Changing a minibinder for a Burkholderiales protein

The target is a carboxymuconolactone decarboxylase-like domain-containing protein from Burkholderiales.

Target sequence: MKSDRYHAGISRLREIYGVVGENVIANLEEIAPDFAKYVAESFGDVYLREGLDLRARELSVVTALATLGSATPQLKVHLHGALSVGCTREEIVEIFMQLAFYAGVPVALNVLFAAKEVFRECDAVSQKATLDR

Starting binder: GKTLKEKLIDAGVEAVKDGELSIEDAALAVIMIYQNDSGNSEPSAIDELIDDLFDAFEELANQ

Predicted structure:
């Protein structure tokens, strides 16, 4: 039986990342069910706190993942998440440029190009779908 | 005309067919744009999107 904390965490993941976030937990359950529970519950424990809004949380997460340099698939998910909660492309570019001063230019370039790819992916789908974005 | 779901699936397939996006990148973009633009869609509606999207990618692969 799943805990109230687990359900709150899943609900918050869905709120930010939709089914993509839920699928991460579902896939993790197949190989490491206790860790999937830990991740879902811990996510809710932190992300339901009112000390930061979702925009600030997602900007912080993409900065943290960018600094680690090895989480490219997760970085793309969180870049999409940041856009979904109202962060602008300009804000994402600004924080990644700022990152150069603290993590080095090569790290900043890698994540600026990852952001460019995400923006291009969104534009390609939106333009082909004839959406006003 | 086409629904939002139909437009996004067609766009994702065309992006893959044109070599512009990988299947993985197209799927992520389609799913995230759909969720954002449709708002808080029912989980069943999102499951249908994913099923229809994978069916469309399978059909592309068989051409």
């Amino acid at each position: 039986m799943k805990s109230d904390r687990y359900h709150a965490g899943i609900s918050r993941l869905r709120e930010i990342y939709g089914v993509v976030g839920e699928n991460v937990i579902a896939n993790l359950e197949e190989i490491a069910p206790d860790f999937a529970k830990y991740v879902a519950e811990s996510f809710g424990d932190v992300y339901l706190r009112e000390g930061l809004d979702l925009r600030a949380r997602e900007l912080s997460v993409v900065t943290a993942l960018a600094t680690l340099g090895s989480a490219t698939p997760q970085l793309k998910v969180h870049l999409h998440g940041a856009l979904s909660v109202g962060c602008t492309r300009e804000e994402i570019v600004e924080i990644f440029m700022q990152l150069a001063f603290y993590a080095g230019v090569p790290v900043a370039l890698n994540v600026l190009f990852a952001a460019k790819e995400v923006f291009r992916e969104c534009d390609a789908v939106s333009q082909k779908a004839t959406l006003d974005r | 005309g086409k629904t939002l779901k139909e437009k996004l699936i067609d766009a994702g397939v065309e992006a893959v067919k044109d070599g512009e996006l990988s299947i993985e990148d197209a799927a992520l973009a389609v799913i995230m744009i759909y969720q954002n633009d449709s708002g808080n869609s029912e989980p069943s509606a999102i499951d249908e999107l994913i099923d229809d999207l994978f069916d469309a990618f399978e059909e592309l692969a068989n051409q």

Every structure and outcome here is computed rather than measured.

Q: With Gln35→Tyr, is the binder predicted to hold the target more firmly?

A: No, less firmly, so the starting binder remains the incumbent, the best so far. Gln35, on the binder's second helix, touches target Gly18 and hydrogen-bonds to the backbone of Val19. The mutant has no reliable pose, but a rigid ring may fit here less well than a flexible polar chain.

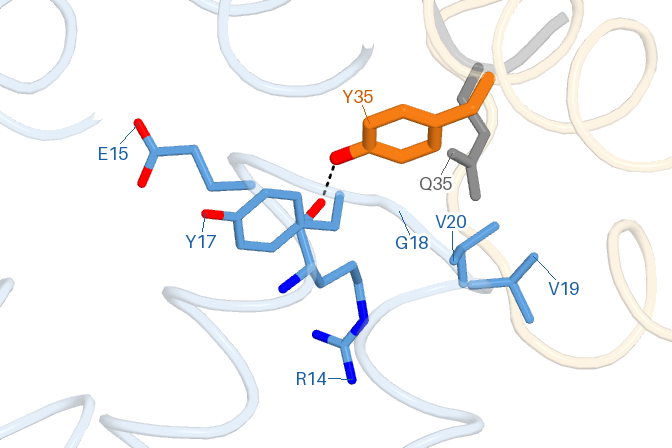
Gln35→Tyr near target Gly18 and Val19, with the old side chain gray, the new one orange and target residues blue. In every panel, a dashed line is a polar contact in that particular model; the text follows the consensus of the predictions, so the two can differ.

Q: What does Pro43→Arg do to predicted binding?

A: It enhances it, and the mutant becomes the incumbent. On the third helix, proline only grazes target Arg14. Arginine reaches Val19, forms a salt bridge with Glu22 and hydrogen-bonds to Asn23, which apparently outweighs binder Ile50 losing its packing on Val19.

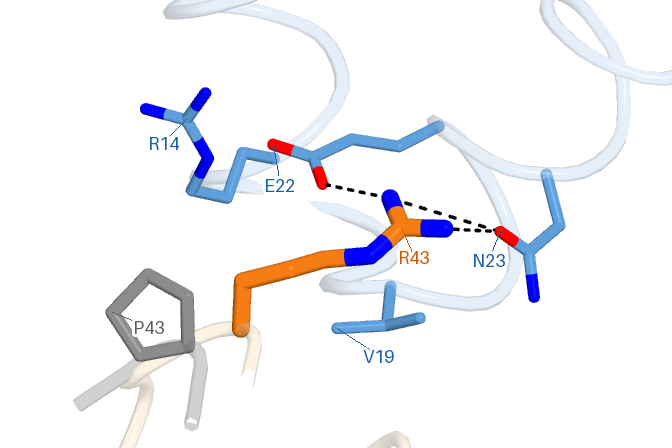
Pro43→Arg with target Arg14, Val19, Glu22 and Asn23.

Q: Can Ile33→Phe be regarded as beneficial?

A: No, it is predicted to be detrimental. Isoleucine, on the second helix, rests against target Cys122 and Val125. Phenylalanine meets Ser126 instead, suggesting the ring is too bulky for that hydrophobic spot.

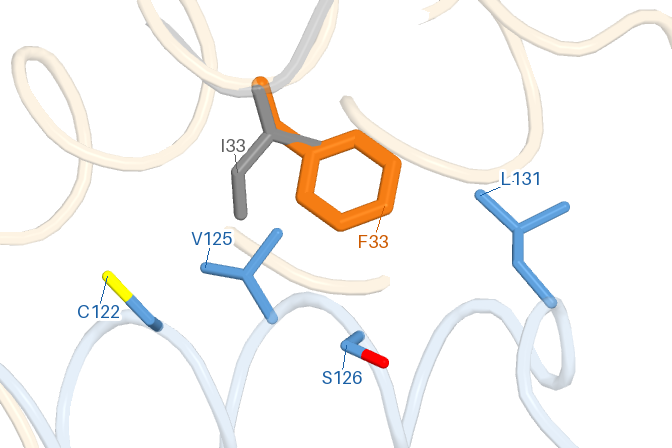
Ile33→Phe with target Cys122, Val125 and Ser126.

Q: Would swapping the incumbent for a mutant with Lys7→Leu and Glu20→Tyr improve our hit?

A: No, a large setback is predicted. Leu7, on the first helix, adds target Asp132 and Arg133 to its Ala129 contact. In the following loop, Tyr20 keeps a backbone hydrogen bond to target Arg120 but gives up glutamate's salt bridge to Lys128. The missing charge may matter, though neither change is tested alone.

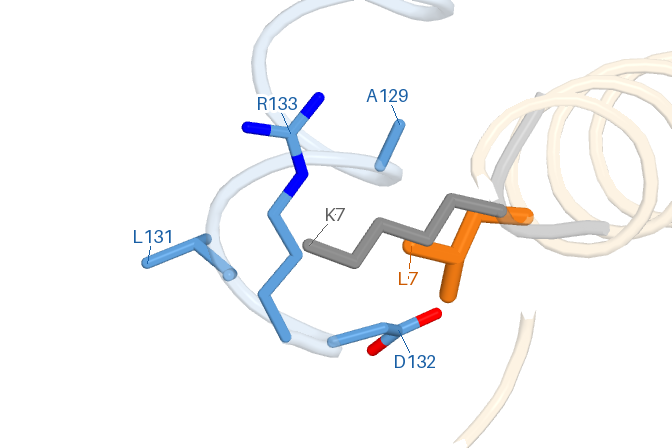
Lys7→Leu with target Ala129, Asp132 and Arg133.

Q: Given Asp25→Asn, Leu28→Ile and Ile50→Ala, should the binder grip more firmly?

A: No, far less firmly in the prediction, and the pose is uncertain. In the incumbent, Asp25 pairs with target Lys76, Leu28 nestles among Val20, Lys76, Val77 and His80, and Ile50 hardly reaches the target. Removing the charge or reshaping the leucine could each be responsible.

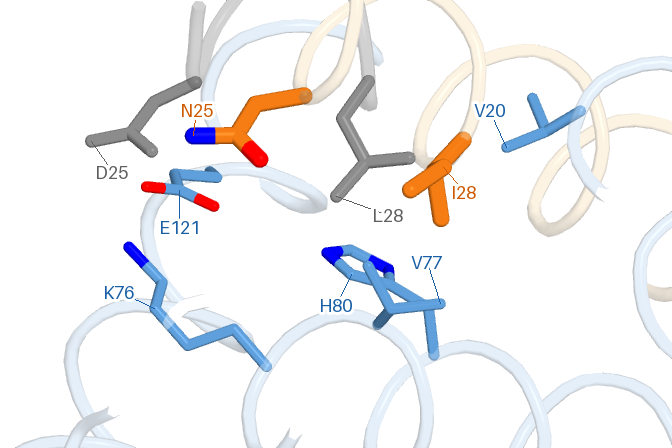
Leu28→Ile and Asp25→Asn with target Val20, Lys76, His80 and Glu121.

Q: How do Lys7→His, Ala11→Phe and Ile31→Val affect modelled binding?

A: They impair it. His7 gains hydrogen bonds to the target and Val31 still touches target Val20, but the pose shifts. Position 11 moves from target Val125, Lys128 and Ala129 to Glu121, Ala124 and Val125, while binder Glu14, Ala15 and Asp18 all lose Lys128. The large ring may be displacing the first helix.

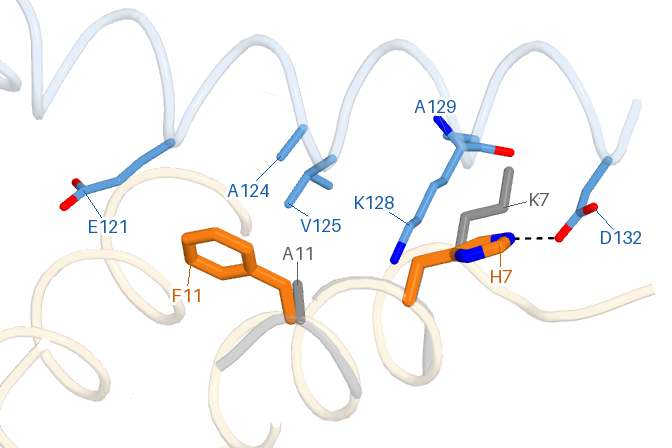
Ala11→Phe and Lys7→His near target Val125, Lys128 and Asp132, with the old binder laid onto the new pose.

Q: Do Met32→Asn and Gln35→Lys count as beneficial?

A: Yes, the predicted benefit is large, and this mutant takes over as incumbent. Met32 lies against target Tyr17, Val20 and His80. In a shifted pose, Asn32 hydrogen-bonds to His80 and touches Leu83 and Ser84, while Lys35 trades backbone bonds to target Tyr17 and Val19 for ones to Glu15 and Ser84. These polar links plausibly anchor the new pose, though the credit cannot be divided.

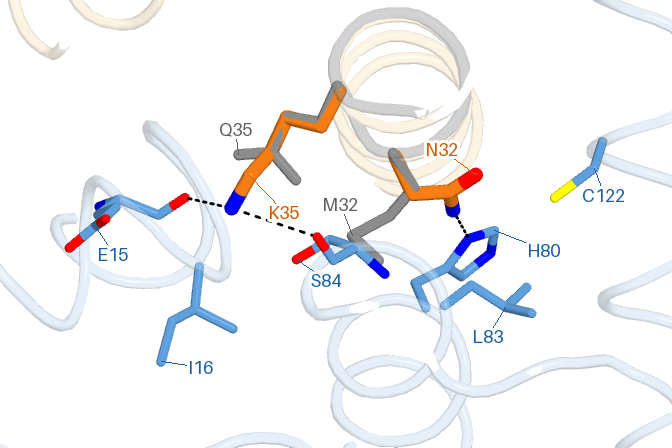
Met32→Asn and Gln35→Lys near target Glu15, His80 and Ser84, with the old binder laid onto the new pose.

Q: Would adopting Asp25→Glu, Asp37→Glu and Phe54→Ser improve our hit?

A: Yes, an improvement is predicted, and all three join the incumbent. Glu25 keeps the salt bridge to target Lys76, still beside the like-charged Glu121, and position 54 only skims Val19 either way. Asp37 has no stable partner in the incumbent, whereas the longer Glu37 pairs with target Arg133, a possible source of the gain.

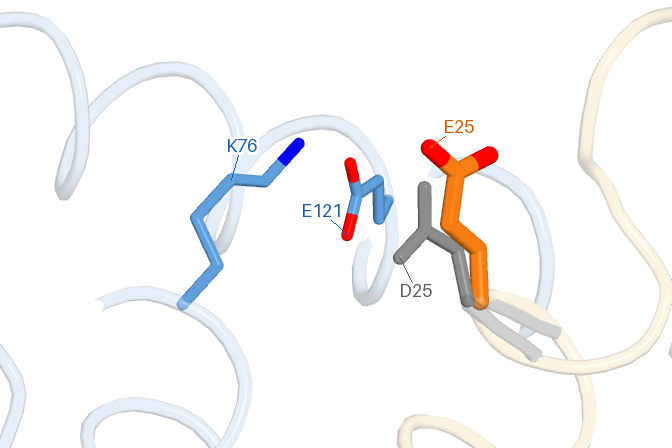
Asp25→Glu with target Lys76 and Glu121.

Q: Would Ala11→Asn give a firmer hold?

A: No, a far weaker one is predicted. Asparagine hydrogen-bonds to the backbone of target Val125, but it loses Ala129, and binder Glu14 and Ala15 come away from Lys128. As with phenylalanine, extra size seems to keep the first helix from sitting close.

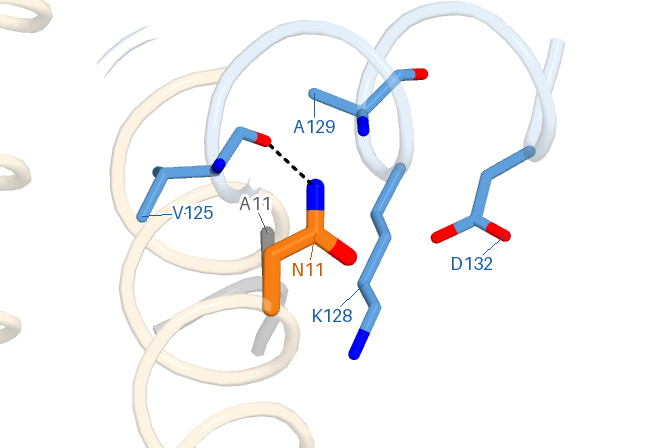
Ala11→Asn with target Val125, Lys128 and Ala129.

Q: What do Glu24→Trp and Glu25→Asn do to binding?

A: They are predicted to impair it severely. Trp24 extends its contact from target Val20 to Val19 and Asn23. Asn25 hydrogen-bonds to target Glu121 and removes the like-charge pairing, but forfeits the Lys76 salt bridge. That bridge may be worth more, although tryptophan could also be at fault.

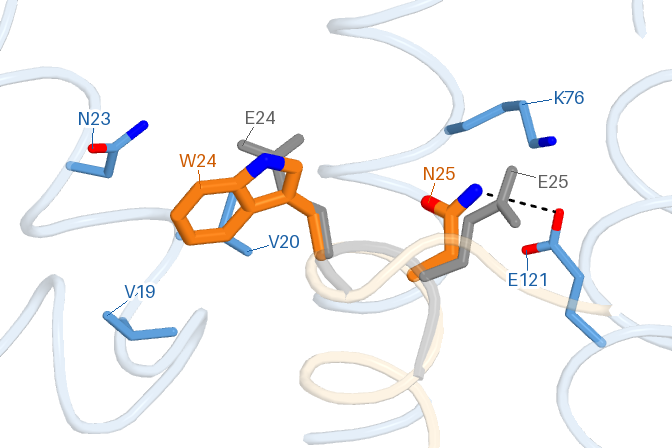
Glu25→Asn and Glu24→Trp with target Val20, Asn23, Lys76 and Glu121.

Q: Is Asn32→Pro beneficial for engaging the target?

A: No, it is detrimental in the model. Proline still touches target Leu83 but loses Ser84 and the hydrogen bond to His80, and binder Lys35 lets go of target Glu15. Proline also tends to distort helices, which may add to the cost.

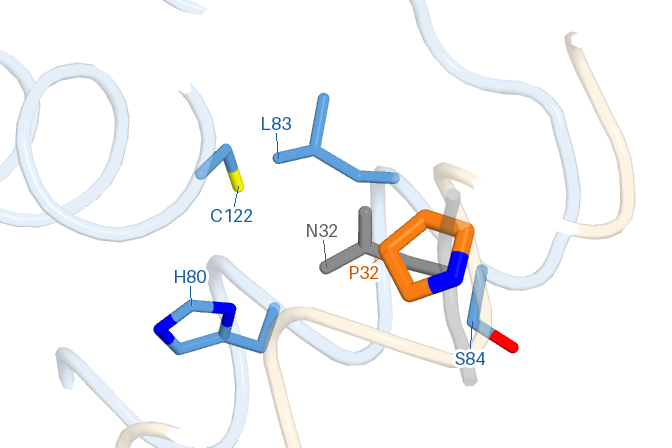
Asn32→Pro with target His80, Leu83 and Ser84.

Q: Would a mutant with Leu28→Met, Asn32→Arg and Arg43→Pro improve on the incumbent?

A: No, it is a major predicted setback. The changes disturb Leu28's seat among target Tyr17, Val20, Val77 and His80, Asn32's bond to His80, and the bond Arg43 now makes to target Ser11. No dependable pose emerges, so contacts cannot say which matters most.

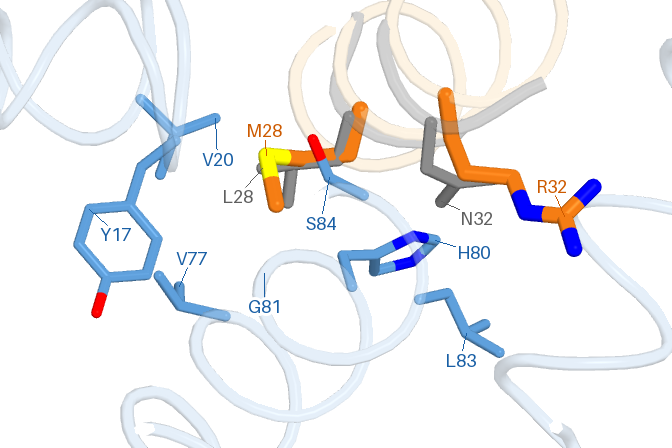
Leu28→Met and Asn32→Arg with target Tyr17, Val77, His80 and Ser84.

Q: With Leu28→Gln, should the binder hold on more firmly?

A: No, it is expected to hold much less firmly. Glutamine keeps target Val20 and His80 and hydrogen-bonds to the backbone of Val77, but no longer packs against Tyr17 or Val77. One polar bond seems poor payment for leucine's hydrophobic fit.

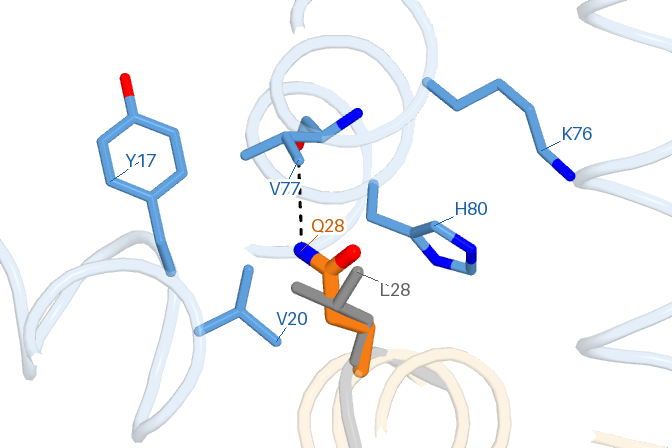
Leu28→Gln with target Tyr17, Val20, Val77 and His80.

Q: What effect do Asn32→Gln, Arg43→Pro and Ser54→Phe have?

A: They greatly impair predicted binding. Gln32 still touches target Leu83 and Ser84 but misses the His80 hydrogen bond, perhaps because it is one carbon longer. Pro43 loses the bond to target Ser11. Phe54 gains packing on Val19, yet the combination falls short.

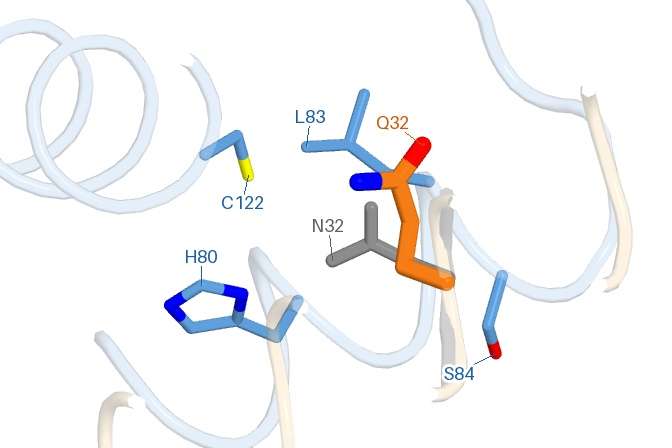
Asn32→Gln with target His80, Leu83 and Ser84.

Q: Can Leu28→His be considered beneficial?

A: No, it is predicted to be strongly detrimental. Histidine retains target Tyr17, Val20 and His80 but loses Val77, and binder Asn36 loses its bond to the backbone of target Leu83. A flat polar ring probably fills this site less well than leucine.

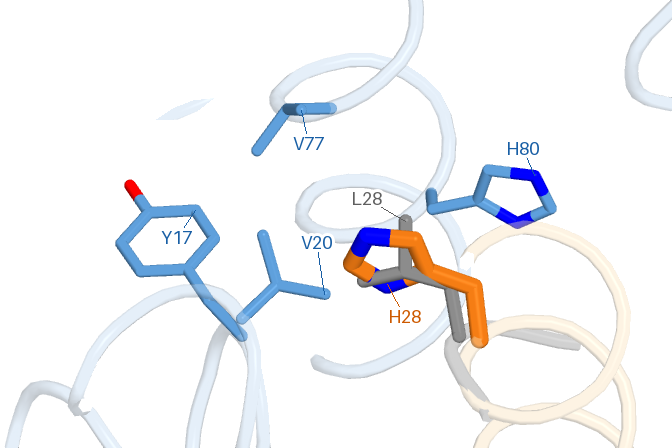
Leu28→His with target Tyr17, Val20, Val77 and His80.

Q: Would taking on Ala11→Ile, Glu20→Gln and Glu24→Ser improve our hit?

A: No, the model shows a large setback. Ile11 keeps alanine's partners, yet binder Glu14, Ala15 and Asp18 lose target Lys128. Neutral Gln20 also drops its salt bridge there, and Ser24 scarcely reaches target Val20. Bulk at 11 and lost charge at 20 may both contribute.

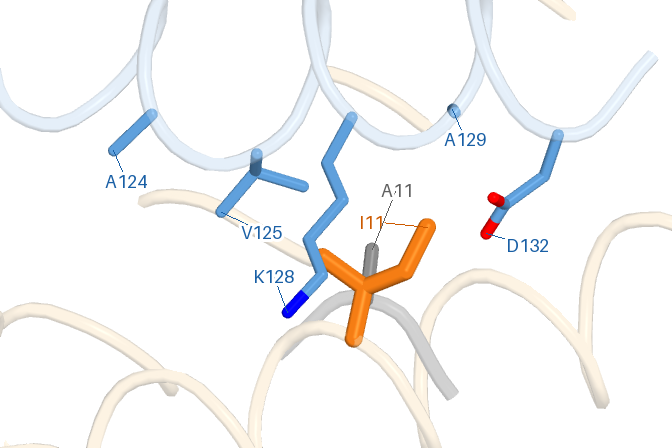
Ala11→Ile with target Val125, Lys128 and Ala129.

The best design overall carries Asp25→Glu, Met32→Asn, Gln35→Lys, Asp37→Glu, Pro43→Arg and Phe54→Ser. It is predicted to bind far better than the starting binder, with a confidently modelled interface.

Final binder: GKTLKEKLIDAGVEAVKDGELSIEEAALAVINIYKNESGNSERSAIDELIDDLSDAFEELANQ

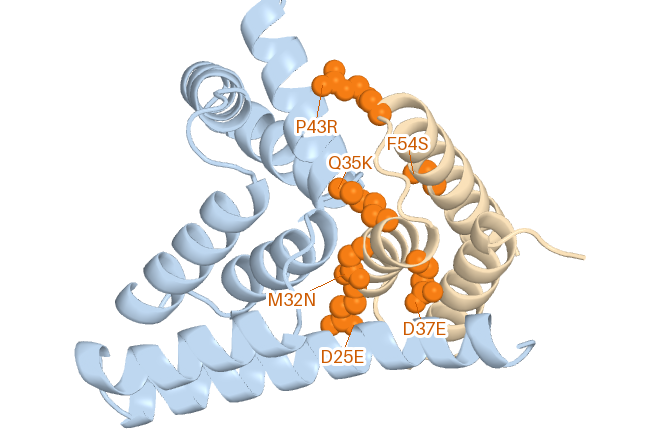
The final complex, with the target pale blue, the binder pale orange and the changed side chains as orange spheres.

The predictions favor a second helix with well-fitted hydrophobic side chains: Leu28 among target Tyr17, Val20, Val77 and His80, and Ile33 against Cys122 and Val125. Beside them, they favor binder Asn32 bonding to target His80 and Lys35 reaching the backbone of Glu15 and Ser84. Binder position 11 does best as alanine, and position 43 as arginine.

Acidic binder residues meet the target's positive charges: Asp18 and Glu20 at Lys128, Glu25 at Lys76, Glu37 at Arg133, and Asp47 and Asp51 at Arg14, though none is tested alone. The predictions argue against enlarging binder position 11, polar residues at 28, proline at 32, aromatic rings at 33 or 35 and, more tentatively, removing the charge at 20 or 25.